# Mutating a nanobody against a Pseudomonas HEAT repeat protein

An aspartate sits in an acidic stretch of helix on the target, a HEAT repeat-containing protein from Pseudomonas, where it meets both the framework and CDR1 of a 123-residue nanobody. All structures and binding effects described here are computed; none are measured.

Target sequence: MMNYQAPQPYNKRALEKAFASRDVKSICEALVSVALNDPDWRWAQSKCLEFLRNESPDVRGLAATCLGHIARIHRQLDKEKVLIALREHLDDNIISGQIADALDDIDMFLR

Starting nanobody: QLQLQESGPGLVKPSETLSLTCTVSGGYKSISVRHWGWIRQPPGKGLEWIGHIDSSRSTNYNPSLENRVTISVDTSKNQFSLKLSSVTAADTAVYYCARVGPGLLGGLSFSYRGQGTLVTVSS

Computed backbone of the complex, before any changes:
Amino acid sequence: MMNYQAPQPYNKRALEKAFASRDVKSICEALVSVALNDPDWRWAQSKCLEFLRNESPDVRGLAATCLGHIARIHRQLDKEKVLIALREHLDDNIISGQIADALDDIDMFLR
Amino acid sequence: QLQLQESGPGLVKPSETLSLTCTVSGGYKSISVRHWGWIRQPPGKGLEWIGHIDSSRSTNYNPSLENRVTISVDTSKNQFSLKLSSVTAADTAVYYCARVGPGLLGGLSFSYRGQGTLVTVSS
């Protein structure tokens, strides 16, 4: 990463409303916001894991990418739990690239 | 672990073709299912996007360079490459290969890149 990005203003209640919606765009924006900006990596991880099973491949793919972001930014996540979840999607030919990227990030940024 | 390594000549004569290769080692899955790109940083300037190639082999190039740029993938060698034709001194820069992913609001993210290699265009 070339430049440090300043944290966005955090509104957890607004994020929870977005996650409860059925709007793909709102869910995707919330996932990115929580992965990049939330100091609580456990909450960010739980949201990404939840949406990794979403019926929209756009949501699933971004959830995988965001798990990689958490690994890169926080250098911490429940590695075994996340690896199991990601590997369940290796045969998803629509998002296999995002899954591979997330696995690579976890390998590079976590012990 | 995933590693990206740029290679190629550090000195290129004006009007010739700059040719760089990025070797991808480690990592999960073939390079063919992921997206790869090139960026550069001229001396004293900011980063400039050159282009990228996606898993379908579709390319997208910076419009200011598109006449002169070719990006390709050789999956048998786990490599992707940049060719920039008809170079001038303005093309002197540090060149980076990178993994490309989705960014915020549909943009692009260069979430991981190599160490970079300086290419000087000079007689």

That aspartate is target D104. Numbering runs sequentially along each chain, without an antibody scheme. Every mutation is made in the binder and judged against the working design, the best one so far.

## Design 1: S111D

Is the S111D variant predicted to bind better than, worse than or the same as the starting design?

Result: Worse. Binder S111, in CDR3, only grazes target R72. An aspartate might seem a natural partner for that arginine, yet the variant has no reliable modelled pose, so contacts cannot explain the loss. Serine stays.

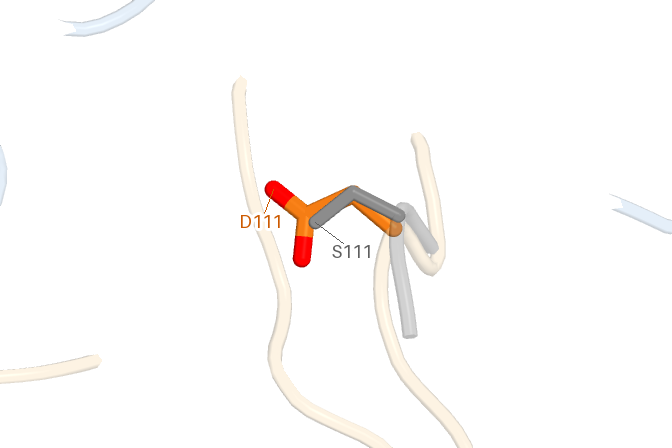
S111D laid onto the earlier pose, with the old side chain gray and the new one orange; target residues, blue in other close-ups, are too distant to be drawn. Throughout, dashed lines are the polar contacts of just the one model drawn; the discussion ignores those that don't recur across predictions.

## Design 2: G27P

Should we expect G27P to leave binding intact, or change it?

Result: Predicted binding changes, much for the worse. Binder G27, in CDR1, lightly touches target D104, and the proline variant cannot be placed with confidence. Proline restricts the backbone and may forbid a loop shape that glycine allows. Glycine is kept.

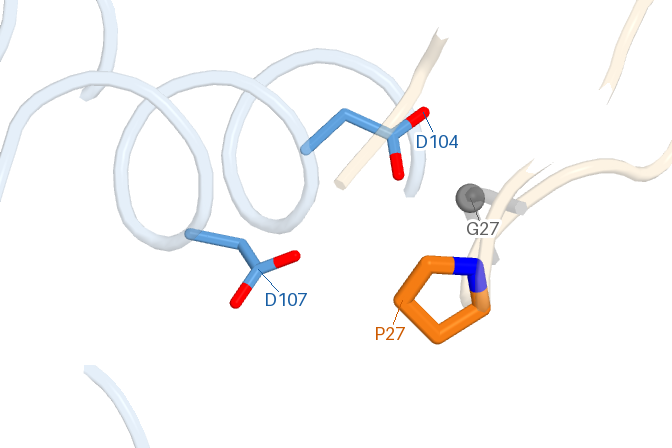
G27P laid onto the earlier pose, with target D104 and D107.

## Design 3: Y28R

With Y28R, is the modelled binder stronger or weaker?

Result: Weaker. In CDR1, Y28 lies against target A100, L103 and D104, and its backbone hydrogen-bonds to D104. With arginine, the pose becomes uncertain. A charged tip probably suits this partly nonpolar patch poorly, despite the nearby acids, and tyrosine stays.

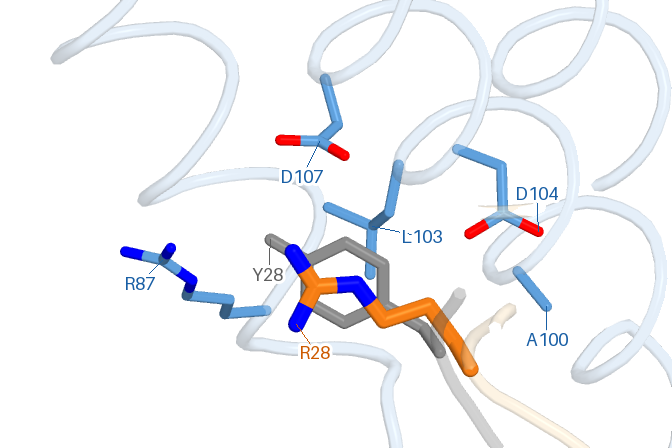
Y28R with target R87, A100, L103, D104 and D107.

## Design 4: K29G

Is K29G likely to hurt the interaction with the target?

Result: No, it is predicted to help. Binder K29, in CDR1, rests on target L90 and A100 and hydrogen-bonds to the L90 backbone. Glycine merely brushes A100, but binder V33 now meets target G97, and binder L104 meets target S33. Dropping the long side chain may let the loops settle more favorably. K29G joins the working design.

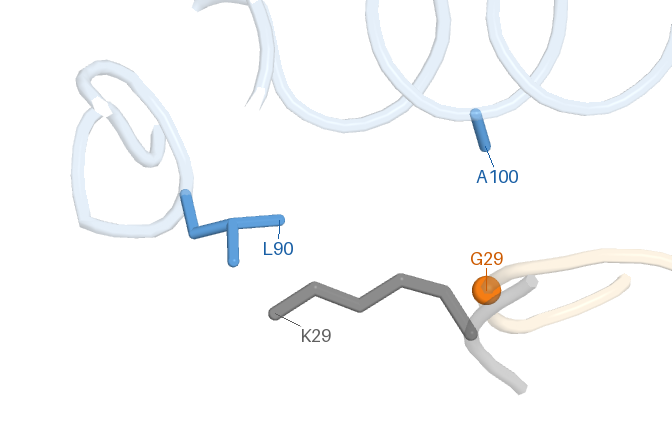
K29G with target L90 and A100.

## Design 5: S109L

Is S109L expected to be harmful to binding?

Result: No, it is expected to be beneficial. In CDR3, S109 skims target H69 and R72, whereas leucine packs against target N3. Binder Y28 also gains contact with target D107, while binder R99 loses its salt bridge to target D101 and comes near the like charge of target R72. The added packing apparently outweighs those costs. S109L is carried forward.

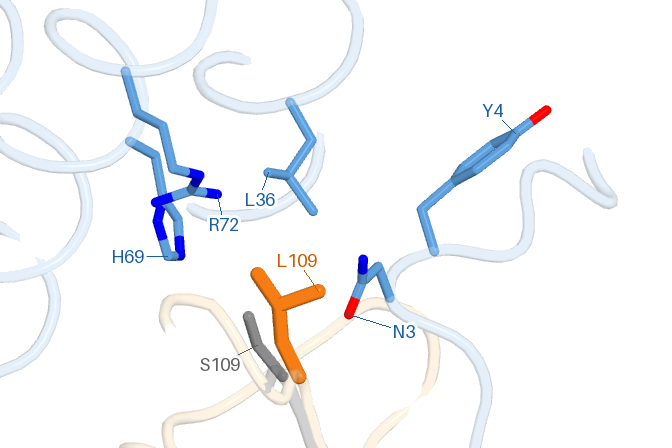
S109L with target N3, Y4, L36, H69 and R72.

## Design 6: V100K

Is predicted binding better, worse or the same with V100K?

Result: Far worse. Either side chain at this CDR3 position has only slight contact with target D101. Binder R99 regains its salt bridge to D101 and moves clear of target R72, and binder L105 reaches target V32. However, binder P102 loses target L62, and binder L104 loses V32. Valine may therefore support the loop shape behind that nonpolar packing, and it stays.

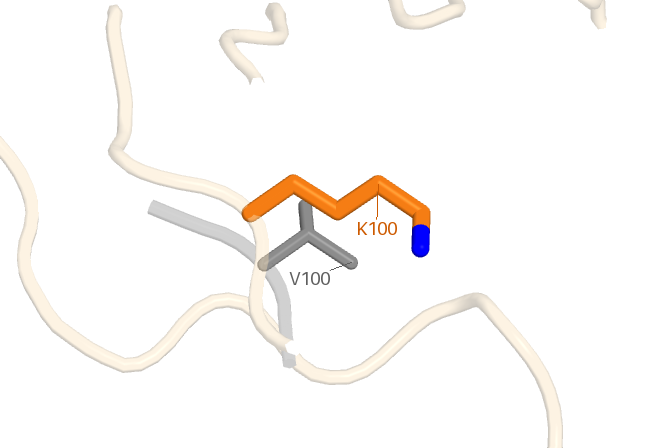
V100K, with no target residue close enough to be drawn.

## Design 7: R34N

Should we expect binding to stay as it is with R34N?

Result: No, it is predicted to fall sharply. Binder R34, in CDR1, packs against target G97, A100 and D101 and forms salt bridges with D101 and D104. The asparagine variant finds no dependable pose, plausibly because a short, neutral side chain can neither span those acids nor offset their charge. Arginine is retained.

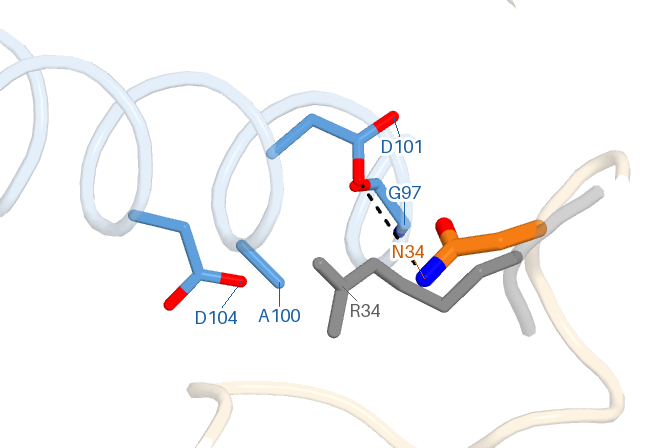
R34N with target G97, A100, D101 and D104.

## Design 8: G101T

Would G101T make a stronger or weaker binder?

Result: Stronger, by prediction. Binder G101, in CDR3, has no consistent target contact, while threonine sits against target T65, which binder P102 gives up. Binder L109 also gains packing with target L36. The small branched side chain may fill a gap and steady the loop. The working design now carries K29G/G101T/S109L.

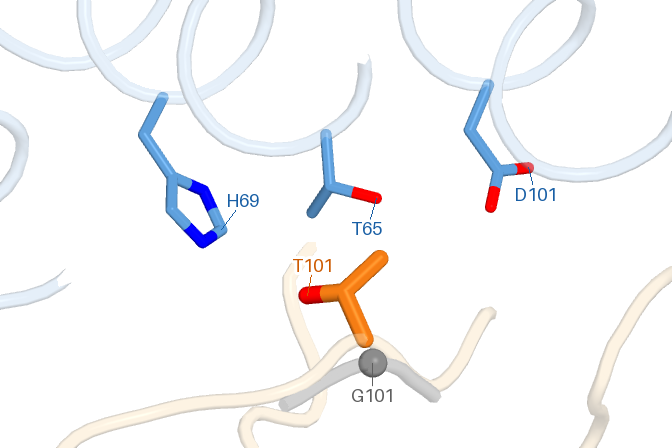
G101T with target T65, H69 and D101.

## Design 9: G107R

Is G107R likely to hurt the interaction?

Result: No, the modelled interaction stays about the same. In CDR3, G107 makes no lasting contact, and arginine only brushes target M1, N3 and Q5. Binder P102 regains target T65 and binder L104 reaches target Q5, without a clear net benefit. The mutation is not adopted.

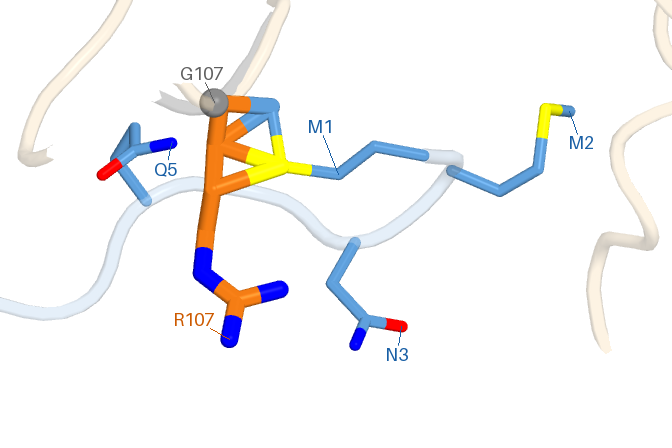
G107R with target M1, M2, N3 and Q5.

## Design 10: S111N

Is S111N likely to be harmful to binding?

Result: Yes, it is predicted to be very harmful. Binder S111 by now packs against target R72, and asparagine does too. Binder L109 loses target L36, although binder R99 moves away from R72. These changes hardly explain so large a drop. Since aspartate also fares poorly, the position may need serine's small size, and serine remains.

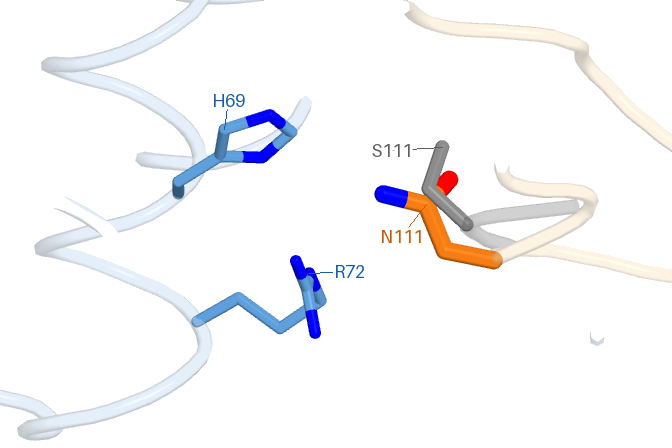
S111N with target H69 and R72.

## Design 11: G103L

Does G103L come out better than, worse than or level with the working design in computed binding?

Result: Worse. Binder G103, in CDR3, lies at the edge of target V32 and L36; leucine instead grazes target H69, and the pose shifts. Binder L104 picks up target C28 and E29, but binder L2 loses target M108 and binder P102 loses target L62. The extra bulk seems to unseat the nanobody, so glycine stays.

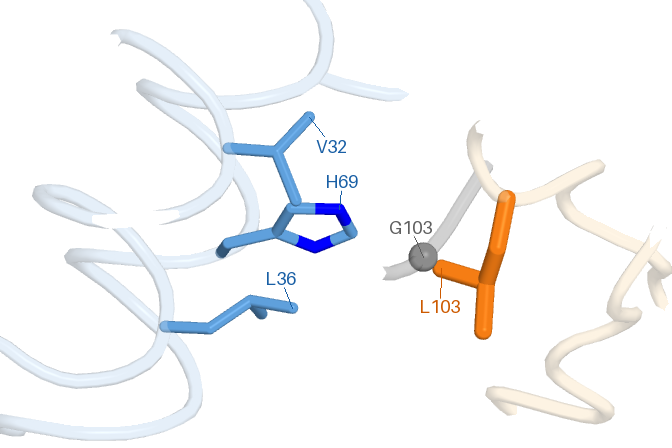
G103L with target V32, L36 and H69.

## Design 12: G27K

Should we expect G27K to preserve binding, or alter it?

Result: It makes predicted binding far worse. Glycine's light contact with target D104 gives way to a complex with no trustworthy pose, even though lysine complements the local charge. Proline fails here too, which suggests a need for glycine's size or backbone freedom. The working design is unchanged.

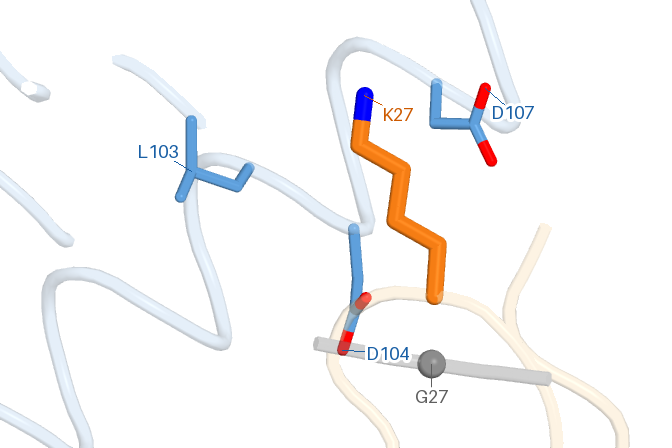
G27K laid onto the earlier pose, with target L103, D104 and D107.

## Design 13: Y28G

If Y28G is made, is the binder predicted to be stronger or weaker?

Result: Much weaker. Binder Y28 now covers target A100, L103, D104 and D107, and without its side chain no convincing pose emerges. Glycine could in principle keep the backbone hydrogen bond to D104, so lost packing or a looser loop is the likelier cause. Tyrosine is kept.

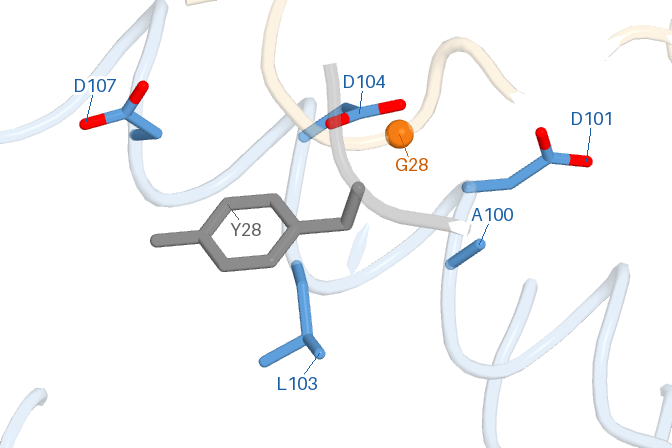
Y28G laid onto the earlier pose, with target A100, D101, L103, D104 and D107.

## Design 14: Y28M

Is Y28M expected to hurt the interaction with the target?

Result: No, the predicted interaction is comparable. Methionine gives up target A100 but keeps the packing against L103, D104 and D107 and the backbone hydrogen bond. Binder Y112 gains hydrogen bonds to target D105 and the D104 backbone, while binder L2 loses target M108 and binder S111 loses target R72. Given the arginine and glycine results, a large uncharged side chain appears to be what matters. With no clear gain, tyrosine stays.

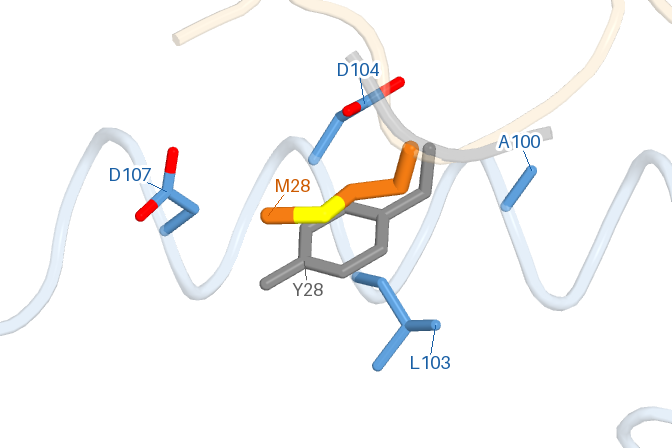
Y28M with target A100, L103, D104 and D107.

## Design 15: L109R

Is L109R likely to harm binding?

Result: Yes, the predicted harm is large. Binder L109 rests against target L36, whereas arginine puts a positive charge near target R72. The pose moves, and binder P102 loses its packing with target L62 and its backbone hydrogen bond to target H69. Repulsion and lost nonpolar contact probably both contribute. Leucine is retained.

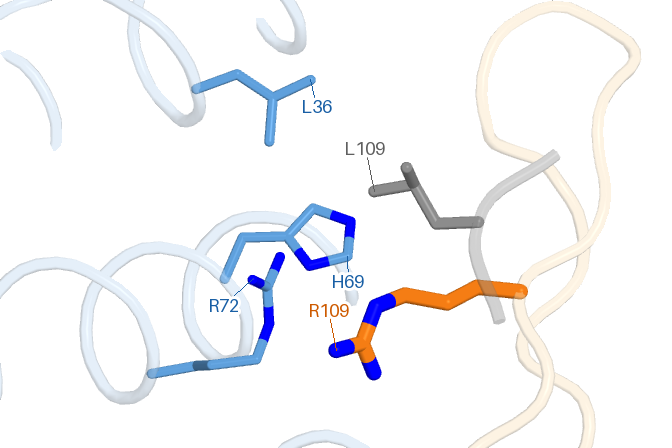
L109R with target L36, H69 and R72.

## Design 16: G106W

Is the G106W variant better, worse or the same for predicted binding?

Result: Far worse. Binder G106, in CDR3, has no stable target contact, and tryptophan only skims target Q5. Binder W49 gains target M2, while binder L109 trades target L36 for Y4. The bulky ring may distort the loop and draw that leucine off the helix. The mutation is set aside.

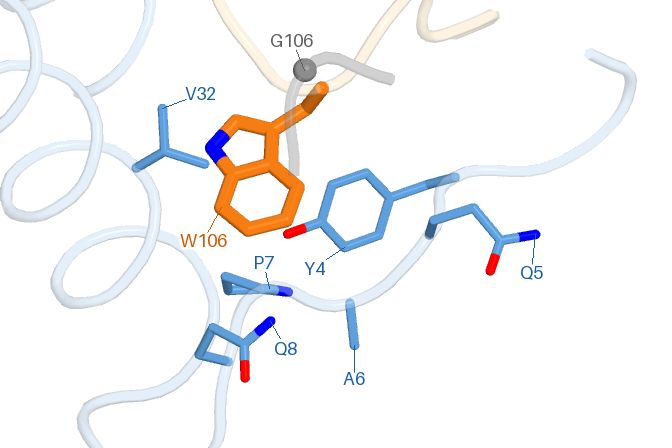
G106W with target Y4, Q5, A6, P7, Q8 and V32.

## The final design: K29G/G101T/S109L

The best design overall carries K29G/G101T/S109L. It ranks far above the start in predicted binding, and its interface is modelled with confidence.

Final sequence: QLQLQESGPGLVKPSETLSLTCTVSGGYGSISVRHWGWIRQPPGKGLEWIGHIDSSRSTNYNPSLENRVTISVDTSKNQFSLKLSSVTAADTAVYYCARVTPGLLGGLLFSYRGQGTLVTVSS

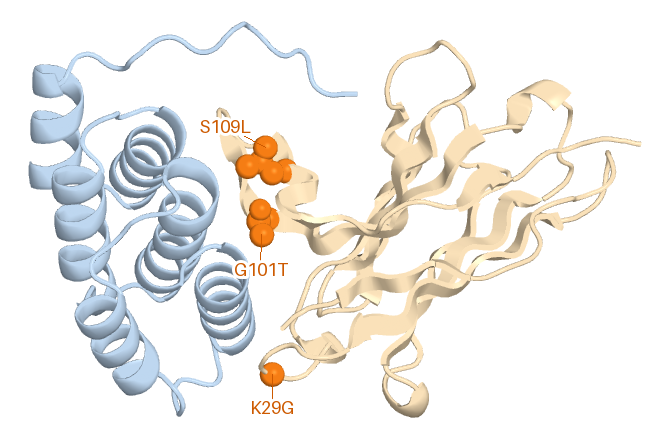
The whole final complex, with the target pale blue, the binder pale orange and the side chains that differ from the start as orange spheres.

## What this target wants from a binder

Along the acidic helix, the predictions favor well-placed positive charge beside broad packing. Binder R34 bridges target D101 and D104, and binder R99, never itself mutated, pairs with target D105. Binder position 28 does best with a large uncharged side chain, tyrosine or methionine, flanked by glycines at 27 and 29. Binder Q1, L2 and Y112, also untested, gather around target M108.

In CDR3, the predictions favor uncharged packing: threonine at 101 against target T65, proline at 102 against target L62, and leucines at 104 and 109 against target L36. They also favor keeping binder V100, and a small serine at 111 beside target R72.

They disfavor bulk at binder positions 103 and 106, although 107 tolerates arginine. They also disfavor adding positive charge simply because the site is acidic: lysine at binder position 27 or 100 and arginine at 28 or 109 all weaken predicted binding.